# Mutating an antibody Fv against a HicA-family toxin

The target is a HicA-family addiction module toxin from Bacillota.

Target sequence: MASWKDFRKFLLNDGWIFVRHGSRDDIYEKELPNGEILRTRVSKSSGEIGKGLFSQILKKDLGGITKEEFNKTLKKKKK

Starting Fv, numbered sequentially along each chain: VH: EVQLLESGGGLVQPGGSLRLSCAASGFTDDLYLMNWVRQAPGKGLEWVSSIIVINGRTYYADSVKGRFTISRDNSKNTLYLQMNSLRAEDTAVYYCAGYDLLNATYVWGQGTTVTVSS VL: DIQMTQSPSSLSASVGDRVTITCRSSQRIYESLNWYQQKPGKAPKLLIFVASNLESGVPSRFRGSGSETDFTLTISGLQPEDSATYYCQQGYRNLWTFGGGTKVEIK

Predicted starting complex, target first:
Amino acid sequence: MASWKDFRKFLLNDGWIFVRHGSRDDIYEKELPNGEILRTRVSKSSGEIGKGLFSQILKKDLGGITKEEFNKTLKKKKK
Amino acid sequence: EVQLLESGGGLVQPGGSLRLSCAASGFTDDLYLMNWVRQAPGKGLEWVSSIIVINGRTYYADSVKGRFTISRDNSKNTLYLQMNSLRAEDTAVYYCAGYDLLNATYVWGQGTTVTVSS
Amino acid sequence: DIQMTQSPSSLSASVGDRVTITCRSSQRIYESLNWYQQKPGKAPKLLIFVASNLESGVPSRFRGSGSETDFTLTISGLQPEDSATYYCQQGYRNLWTFGGGTKVEIK
């Protein structure tokens, strides 16, 4: 249900930084207070994220947040 | 397309202050990183300062830390550079440069000239 | 801090020549390298982004290559309007560093 555009917006709202462009993806990182670095990839495509892949992203890359938490962060406005 | 326009340059004495502005117009919602880059007469490009638009995190070159402050007014889509304790070596054309991460596009303003001289 | 070593600092060449400009970074930056052209009194103009992608409206005689630490801008078939100063710029992790520049003059 989330698009790659929505995922990018989530990352920017959640304090992730853009690190670099990859060949098919853009790379984002977030440093946690304990010094741990989270890393994820955002497809350059404009389509929807497959449901299975989205569940893996939430679990593996985003620290196990829920879809509700993702959507709440996505709705934050830029100031 | 995004357009950037700098203003606020001028002649100032050493130790003085100046505030530069960079007005952003067009489709600005996707700007990720805003920068000040300067170029002294006859010299190369030198990065000065950056701000991440969404969270306000700032970065400074060592040469300006403690003297310059980057800030942004989200309601006006305007980037600022407050320059204090100016020195002759701060004499340069100051460019505003933005990175639109979503579209992978870089945009530059035309520059504004700061001259620090007695 | 990532240092960018650009060479040569200047070159002189004839119309039609192939010229090569190099940049080396002090640490791995993957493909996070841009090339700019700057003419006197003008803002820098983006030519190449992400090491090898040609910006819209830029002539195909400009080519970027390289990755990791070693990068090259090549101009094949130099034209009079290519007389300018060229800069590389790394943007890895939101910190910008420029190379020292290469002034290209037409004989």

All structures here are computed, and every statement about binding comes from a prediction of the interface rather than a measurement.

## 1. VH I54F / VL Y92M

The double mutant VH I54F / VL Y92M is predicted to bind worse than the starting design, which remains the baseline. VH Ile54 in CDR-H2 rests against target Leu12, Asn13 and Lys78, while VL Tyr92 in CDR-L3 lies on target Val19 and Arg20. The variant cannot be placed reliably on the toxin. Either the bulkier phenylalanine or the loss of the tyrosine ring could be responsible.

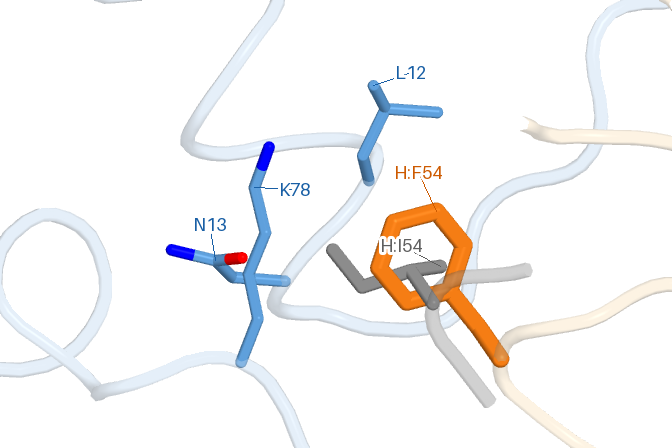
VH I54F beside target Leu12, Asn13 and Lys78, with the old side chain gray, the new one orange and target residues blue. The close-ups each come from a single predicted structure, whose polar contacts are dashed; the text counts only contacts that most of the models share.

## 2. VL Y30D

VL Y30D is expected to hurt, and is dropped. VL Tyr30 in CDR-L1 packs against target Arg20, whereas the aspartate variant has no dependable binding mode. Although aspartate could in principle pair with arginine, the result suggests that a broad ring serves better here than a short, charged side chain.

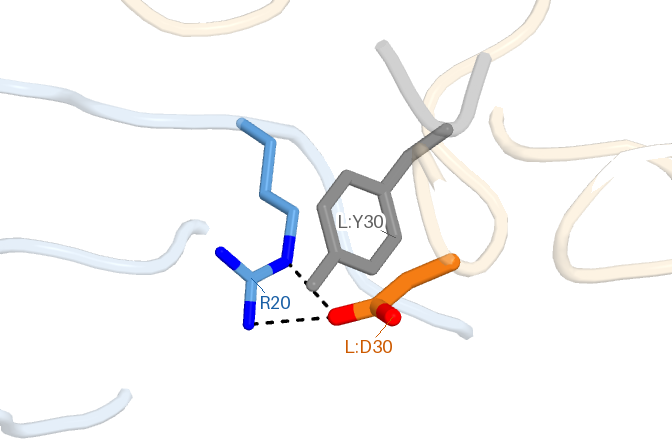
VL Y30D beside target Arg20.

## 3. VH T105F

With VH T105F, the Fv is expected to be a weaker binder. VH Thr105 in CDR-H3 makes no lasting contact with the target, yet phenylalanine leaves the whole complex uncertain. No lost contact explains this, though a large ring might disturb the loop's shape.

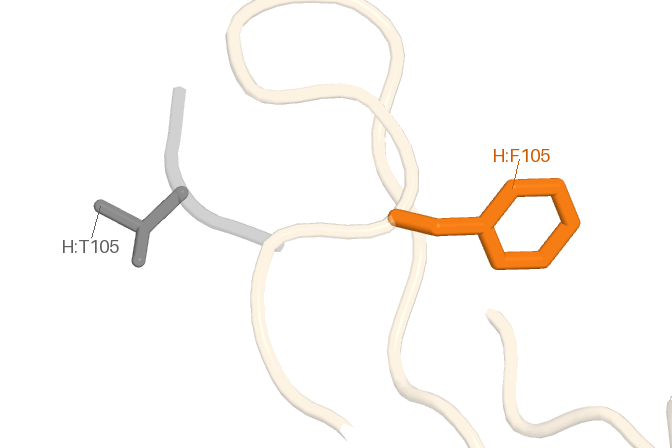
VH T105F laid onto the baseline pose, with no target residue near enough to draw.

## 4. VL Y30Q/N94I

VL Y30Q/N94I is predicted to bind worse. Glutamine removes the ring that covers target Arg20, and isoleucine cannot make the hydrogen bond from VL Asn94 in CDR-L3 to the backbone of target Phe18. No reliable arrangement emerges, and the two losses cannot be weighed separately.

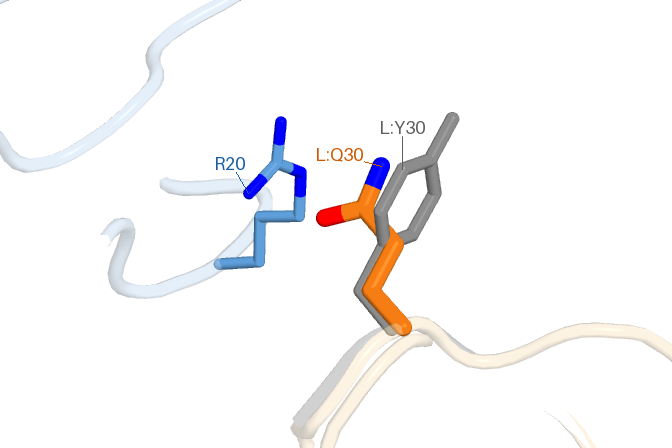
VL Y30Q and target Arg20, with the variant laid onto the baseline pose.

## 5. VH I54V / VL R93L

Combining VH I54V / VL R93L is expected to hurt, so the starting design stays the baseline. VL Arg93 in CDR-L3 packs against target Val19, shares a backbone hydrogen bond with it, and forms a salt bridge with target Glu29, although the like-charged target Arg39 is close. Leucine gives up the charge, while valine trims VH Ile54 by one carbon. The variant's placement is uncertain, and the lost salt bridge is a plausible but unproven cause.

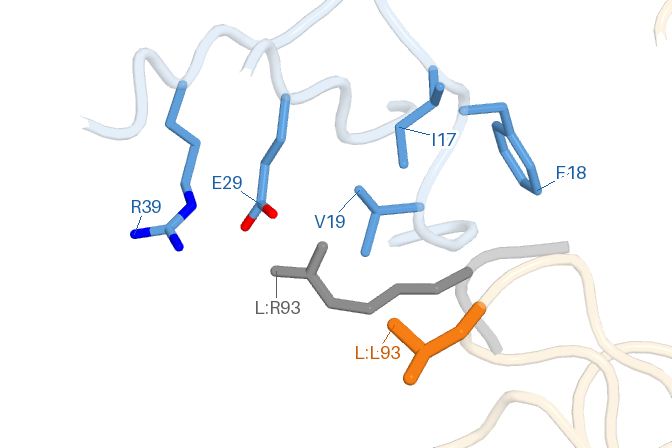
VL R93L near target Ile17, Phe18, Val19, Glu29 and Arg39, with the variant laid onto the baseline pose.

## 6. VH L31Y

VH L31Y is predicted to bind better and becomes the baseline. VH Leu31 in CDR-H1 has no persistent target contact, but tyrosine reaches the target helix, packing against Lys9, Leu12 and Asn13 and hydrogen bonding to Asn13. VH Leu102 also gains contact with target Lys9, while VH Tyr32 loses its hold on target Leu12 and Phe18. The exchange probably pays because tyrosine offers both a nonpolar face and a polar tip to a patch of mixed character.

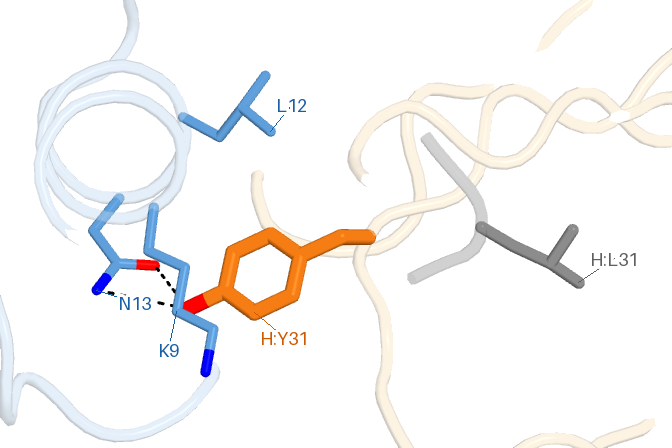
VH L31Y with target Lys9, Leu12 and Asn13, the old binder laid onto the new pose.

## 7. VL G91D

VL G91D is expected to give a weaker binder and is not kept. VL Gly91 in CDR-L3 only grazes target Val19. Aspartate adds a hydrogen bond to target His21, and VH Asn103 gains one to target Lys5. These gains do not explain the outcome; partly burying a charge, or losing glycine's flexibility, may cost more than they return.

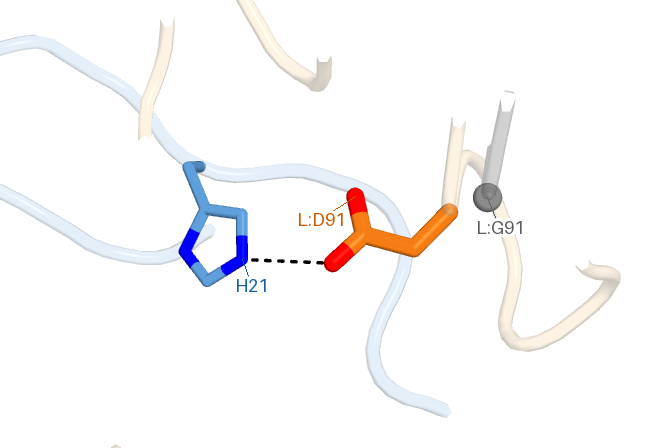
VL G91D beside target His21.

## 8. VH I54V / VL Y30F

The pair VH I54V / VL Y30F is expected to help, and both mutations enter the baseline. VH Val54 still touches target Leu12, and VL Phe30 still covers target Arg20, so the hydroxyl at VL position 30 appears dispensable. Elsewhere, VL Asn94 loses its hydrogen bond to the backbone of target Phe18. The contacts reveal no reason for the gain, and neither mutation can be credited alone.

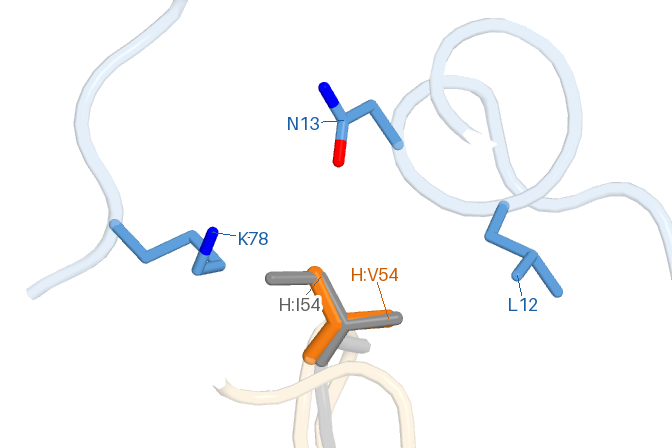
VH I54V near target Leu12, Asn13 and Lys78.

## 9. VH L102F / VL Y92L

VH L102F / VL Y92L is predicted to bind worse than the new baseline. In CDR-H3, VH Leu102 touches target Arg8 and Lys9, whereas phenylalanine keeps only Arg8. VL Leu92 preserves the packing on target Val19 and Arg20. VH Tyr32 and Leu101 gain contacts with target Phe18, but VH Tyr31 loses its packing on target Lys9 and Leu12 and its bond to Asn13. That weakened grip on the helix may be why the pair falls short.

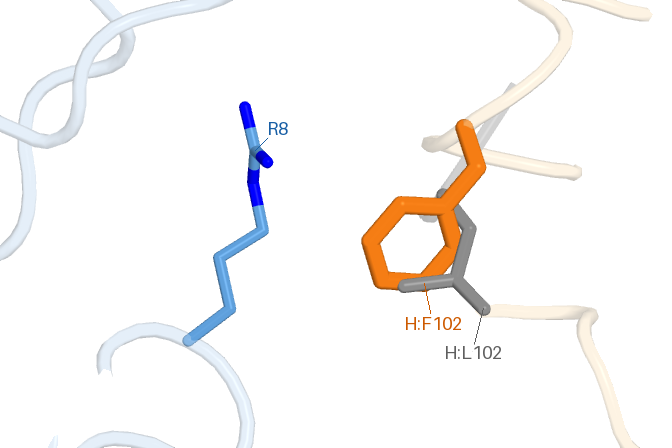
VH L102F with target Arg8, the old binder laid onto the new pose.

## 10. VL Y92V

On its own, VL Y92V is expected to hurt, and the baseline keeps its tyrosine. The ring lies against target Val19 and Arg20, which the shorter valine scarcely reaches. VH Tyr99 gains packing on target Phe18 and His21, and the VH Leu101 backbone bonds to target Arg8, but in this background these apparently do not offset the loss.

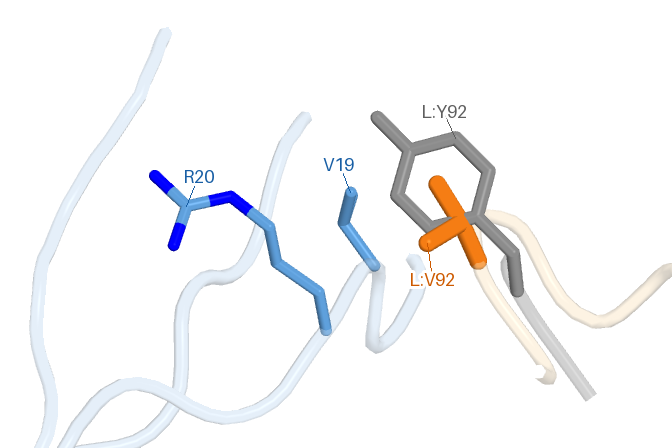
VL Y92V beside target Val19 and Arg20.

## 11. VH Y31F / VL F30G

A weaker binder is expected from VH Y31F / VL F30G, which is discarded. The Fv adopts a different pose. VH Phe31, lacking the hydroxyl that can bond to target Asn13, makes no stable target contact. VL Gly30 gives up target Arg20 and merely brushes target Ser23. Because two anchors change together, the hydroxyl's own contribution remains unknown.

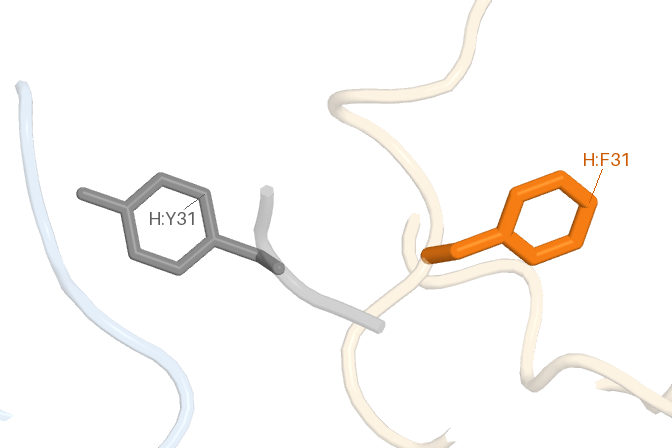
VH Y31F with the old binder laid onto the new pose and no target residue within drawing range.

## 12. VH Y31W / VL F30D/R93M

The triple mutant VH Y31W / VL F30D/R93M is predicted to bind worse. It docks differently, and none of the new residues holds a consistent target contact. VH position 31 leaves the helix, VL position 30 leaves target Arg20, and VL position 93 loses target Val19 and the Glu29 salt bridge. The damage cannot be assigned to any one mutation.

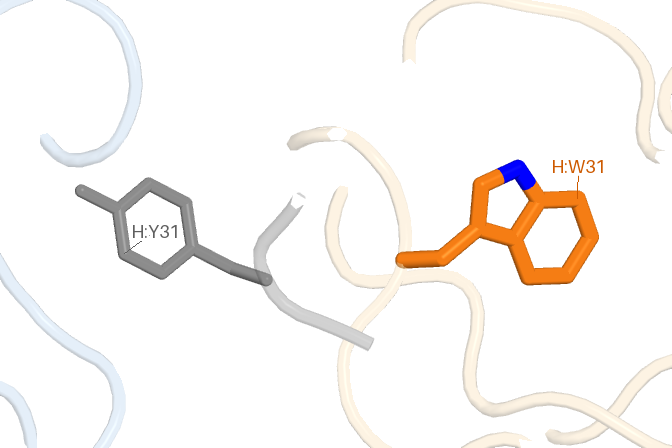
VH Y31W with the old binder laid onto the new pose and no target residue close enough to show.

## 13. VH D30R

VH D30R is predicted to bind far worse, leaving the step 8 design as the baseline. VH Asp30 in CDR-H1 has no regular target contact, and arginine only skims target Leu12. The pose shifts, and neighboring VH Tyr31 loses its packing on target Lys9 and Leu12 and its bond to Asn13. New contacts from VH Tyr32 to target Phe18, and from VH Tyr99 to target His21 and Asp26, do not compensate. Reversing the charge near a lysine-rich surface plausibly turns long-range attraction into repulsion.

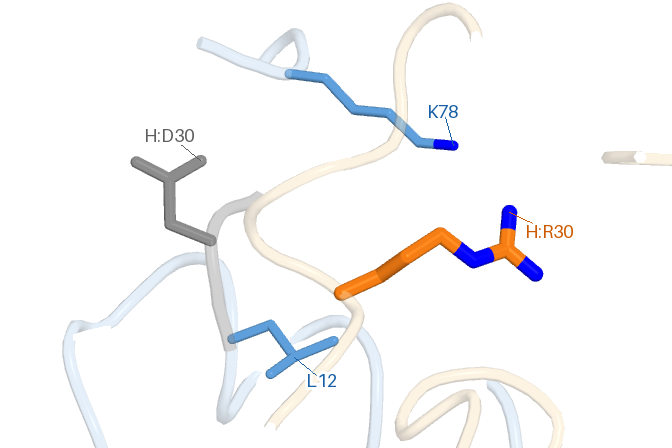
VH D30R near target Leu12 and Lys78, the old binder laid onto the new pose.

## 14. VH A104L / VL E31D/Y92V

VH A104L / VL E31D/Y92V is expected to be a stronger binder, and all three mutations are carried forward. VH Ala104 in CDR-H3 hardly meets target His21, whereas leucine packs against target Arg8 and Lys44, whose long side chains offer nonpolar surface. VL Glu31 in CDR-L1 has no settled contact, but the shorter aspartate nestles against target Gly22 and Ser23. It hydrogen bonds to the Ser23 backbone and pairs backbone to backbone with target His21.

VL Ser32 also packs against target His21 and bonds to its backbone, and VL Val50 reaches target Lys44, while VH Tyr99 loses its bond to target His21. VL Val92 again makes only marginal contact with target Val19 and Arg20. Since it is expected to hurt alone, the gain probably comes from one or both of the other mutations.

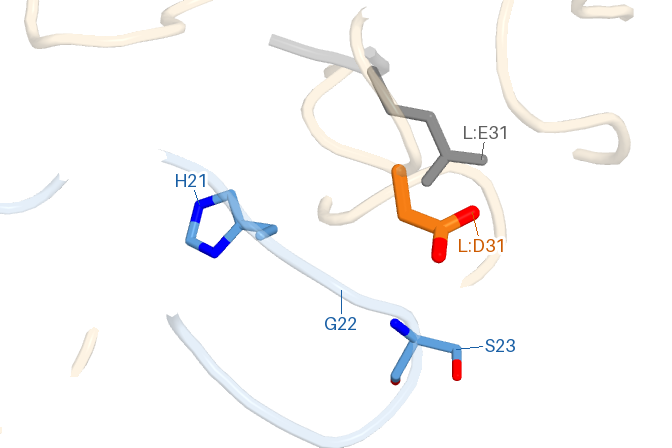
VL E31D with target His21, Gly22 and Ser23.

## 15. VH L101F

VH L101F is expected to help and is retained. In the baseline, VH Leu101 in CDR-H3 packs only against target Leu12. Phenylalanine spans target Leu12 and Phe18, and its backbone hydrogen bonds to target Arg8. VL Asn94 also gains packing on target Phe18. The larger ring probably fills the hydrophobic patch between helix and strand more completely.

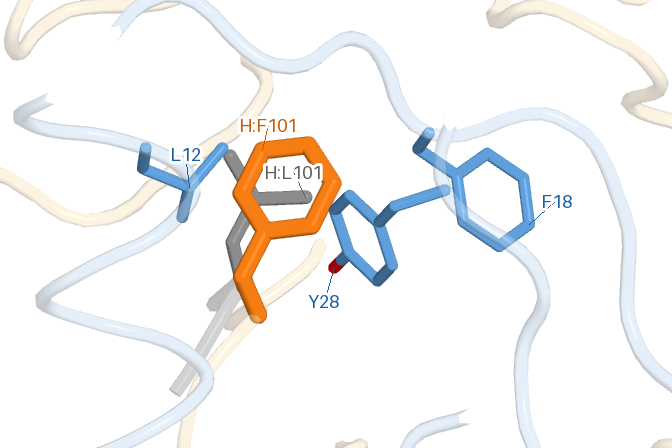
VH L101F among target Leu12, Phe18 and Tyr28.

## The resulting design and what the target favors

The step 15 design is the best overall. It carries VH L31Y/I54V/L101F/A104L and VL Y30F/E31D/Y92V, has a confidently modelled interface, and is predicted to bind far better than the start.

Final sequence: VH: EVQLLESGGGLVQPGGSLRLSCAASGFTDDYYLMNWVRQAPGKGLEWVSSIIVVNGRTYYADSVKGRFTISRDNSKNTLYLQMNSLRAEDTAVYYCAGYDFLNLTYVWGQGTTVTVSS VL: DIQMTQSPSSLSASVGDRVTITCRSSQRIFDSLNWYQQKPGKAPKLLIFVASNLESGVPSRFRGSGSETDFTLTISGLQPEDSATYYCQQGVRNLWTFGGGTKVEIK

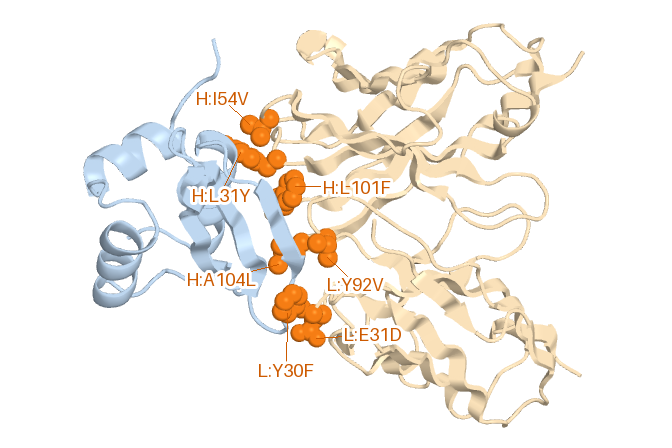
The final complex, with the target pale blue, the Fv pale orange and side chains that differ from the start as orange spheres.

On the target helix and the neighboring Phe18, the predictions favor tyrosine at VH 31 and phenylalanine at VH 101, the two gains shown by single mutations. Leucines at VH 102 and 104 complete the packing against target Lys5, Arg8, Lys9 and Lys44, and VH Asn103 bonds to Lys5.

Along the target strand and its adjoining loop, they favor an aromatic ring at VL 30 over Arg20, and arginine at VL 93 for Val19 and Glu29. Short polar residues at VL 31 and 32 suit the backbone from target His21 to Ser23. The evidence for VL 31, VL 93 and VH 104 comes only from combined mutations, and valine at VL 92 appears tolerated rather than preferred.

The predictions disfavor arginine at VH 30 most strongly, and also aspartate at VL 30 or 91 and phenylalanine at VH 105. Added hydrogen bonds do not guarantee a predicted gain, and once VH Tyr31 is in place, every variant that dislodges it from the helix is expected to be a weaker binder.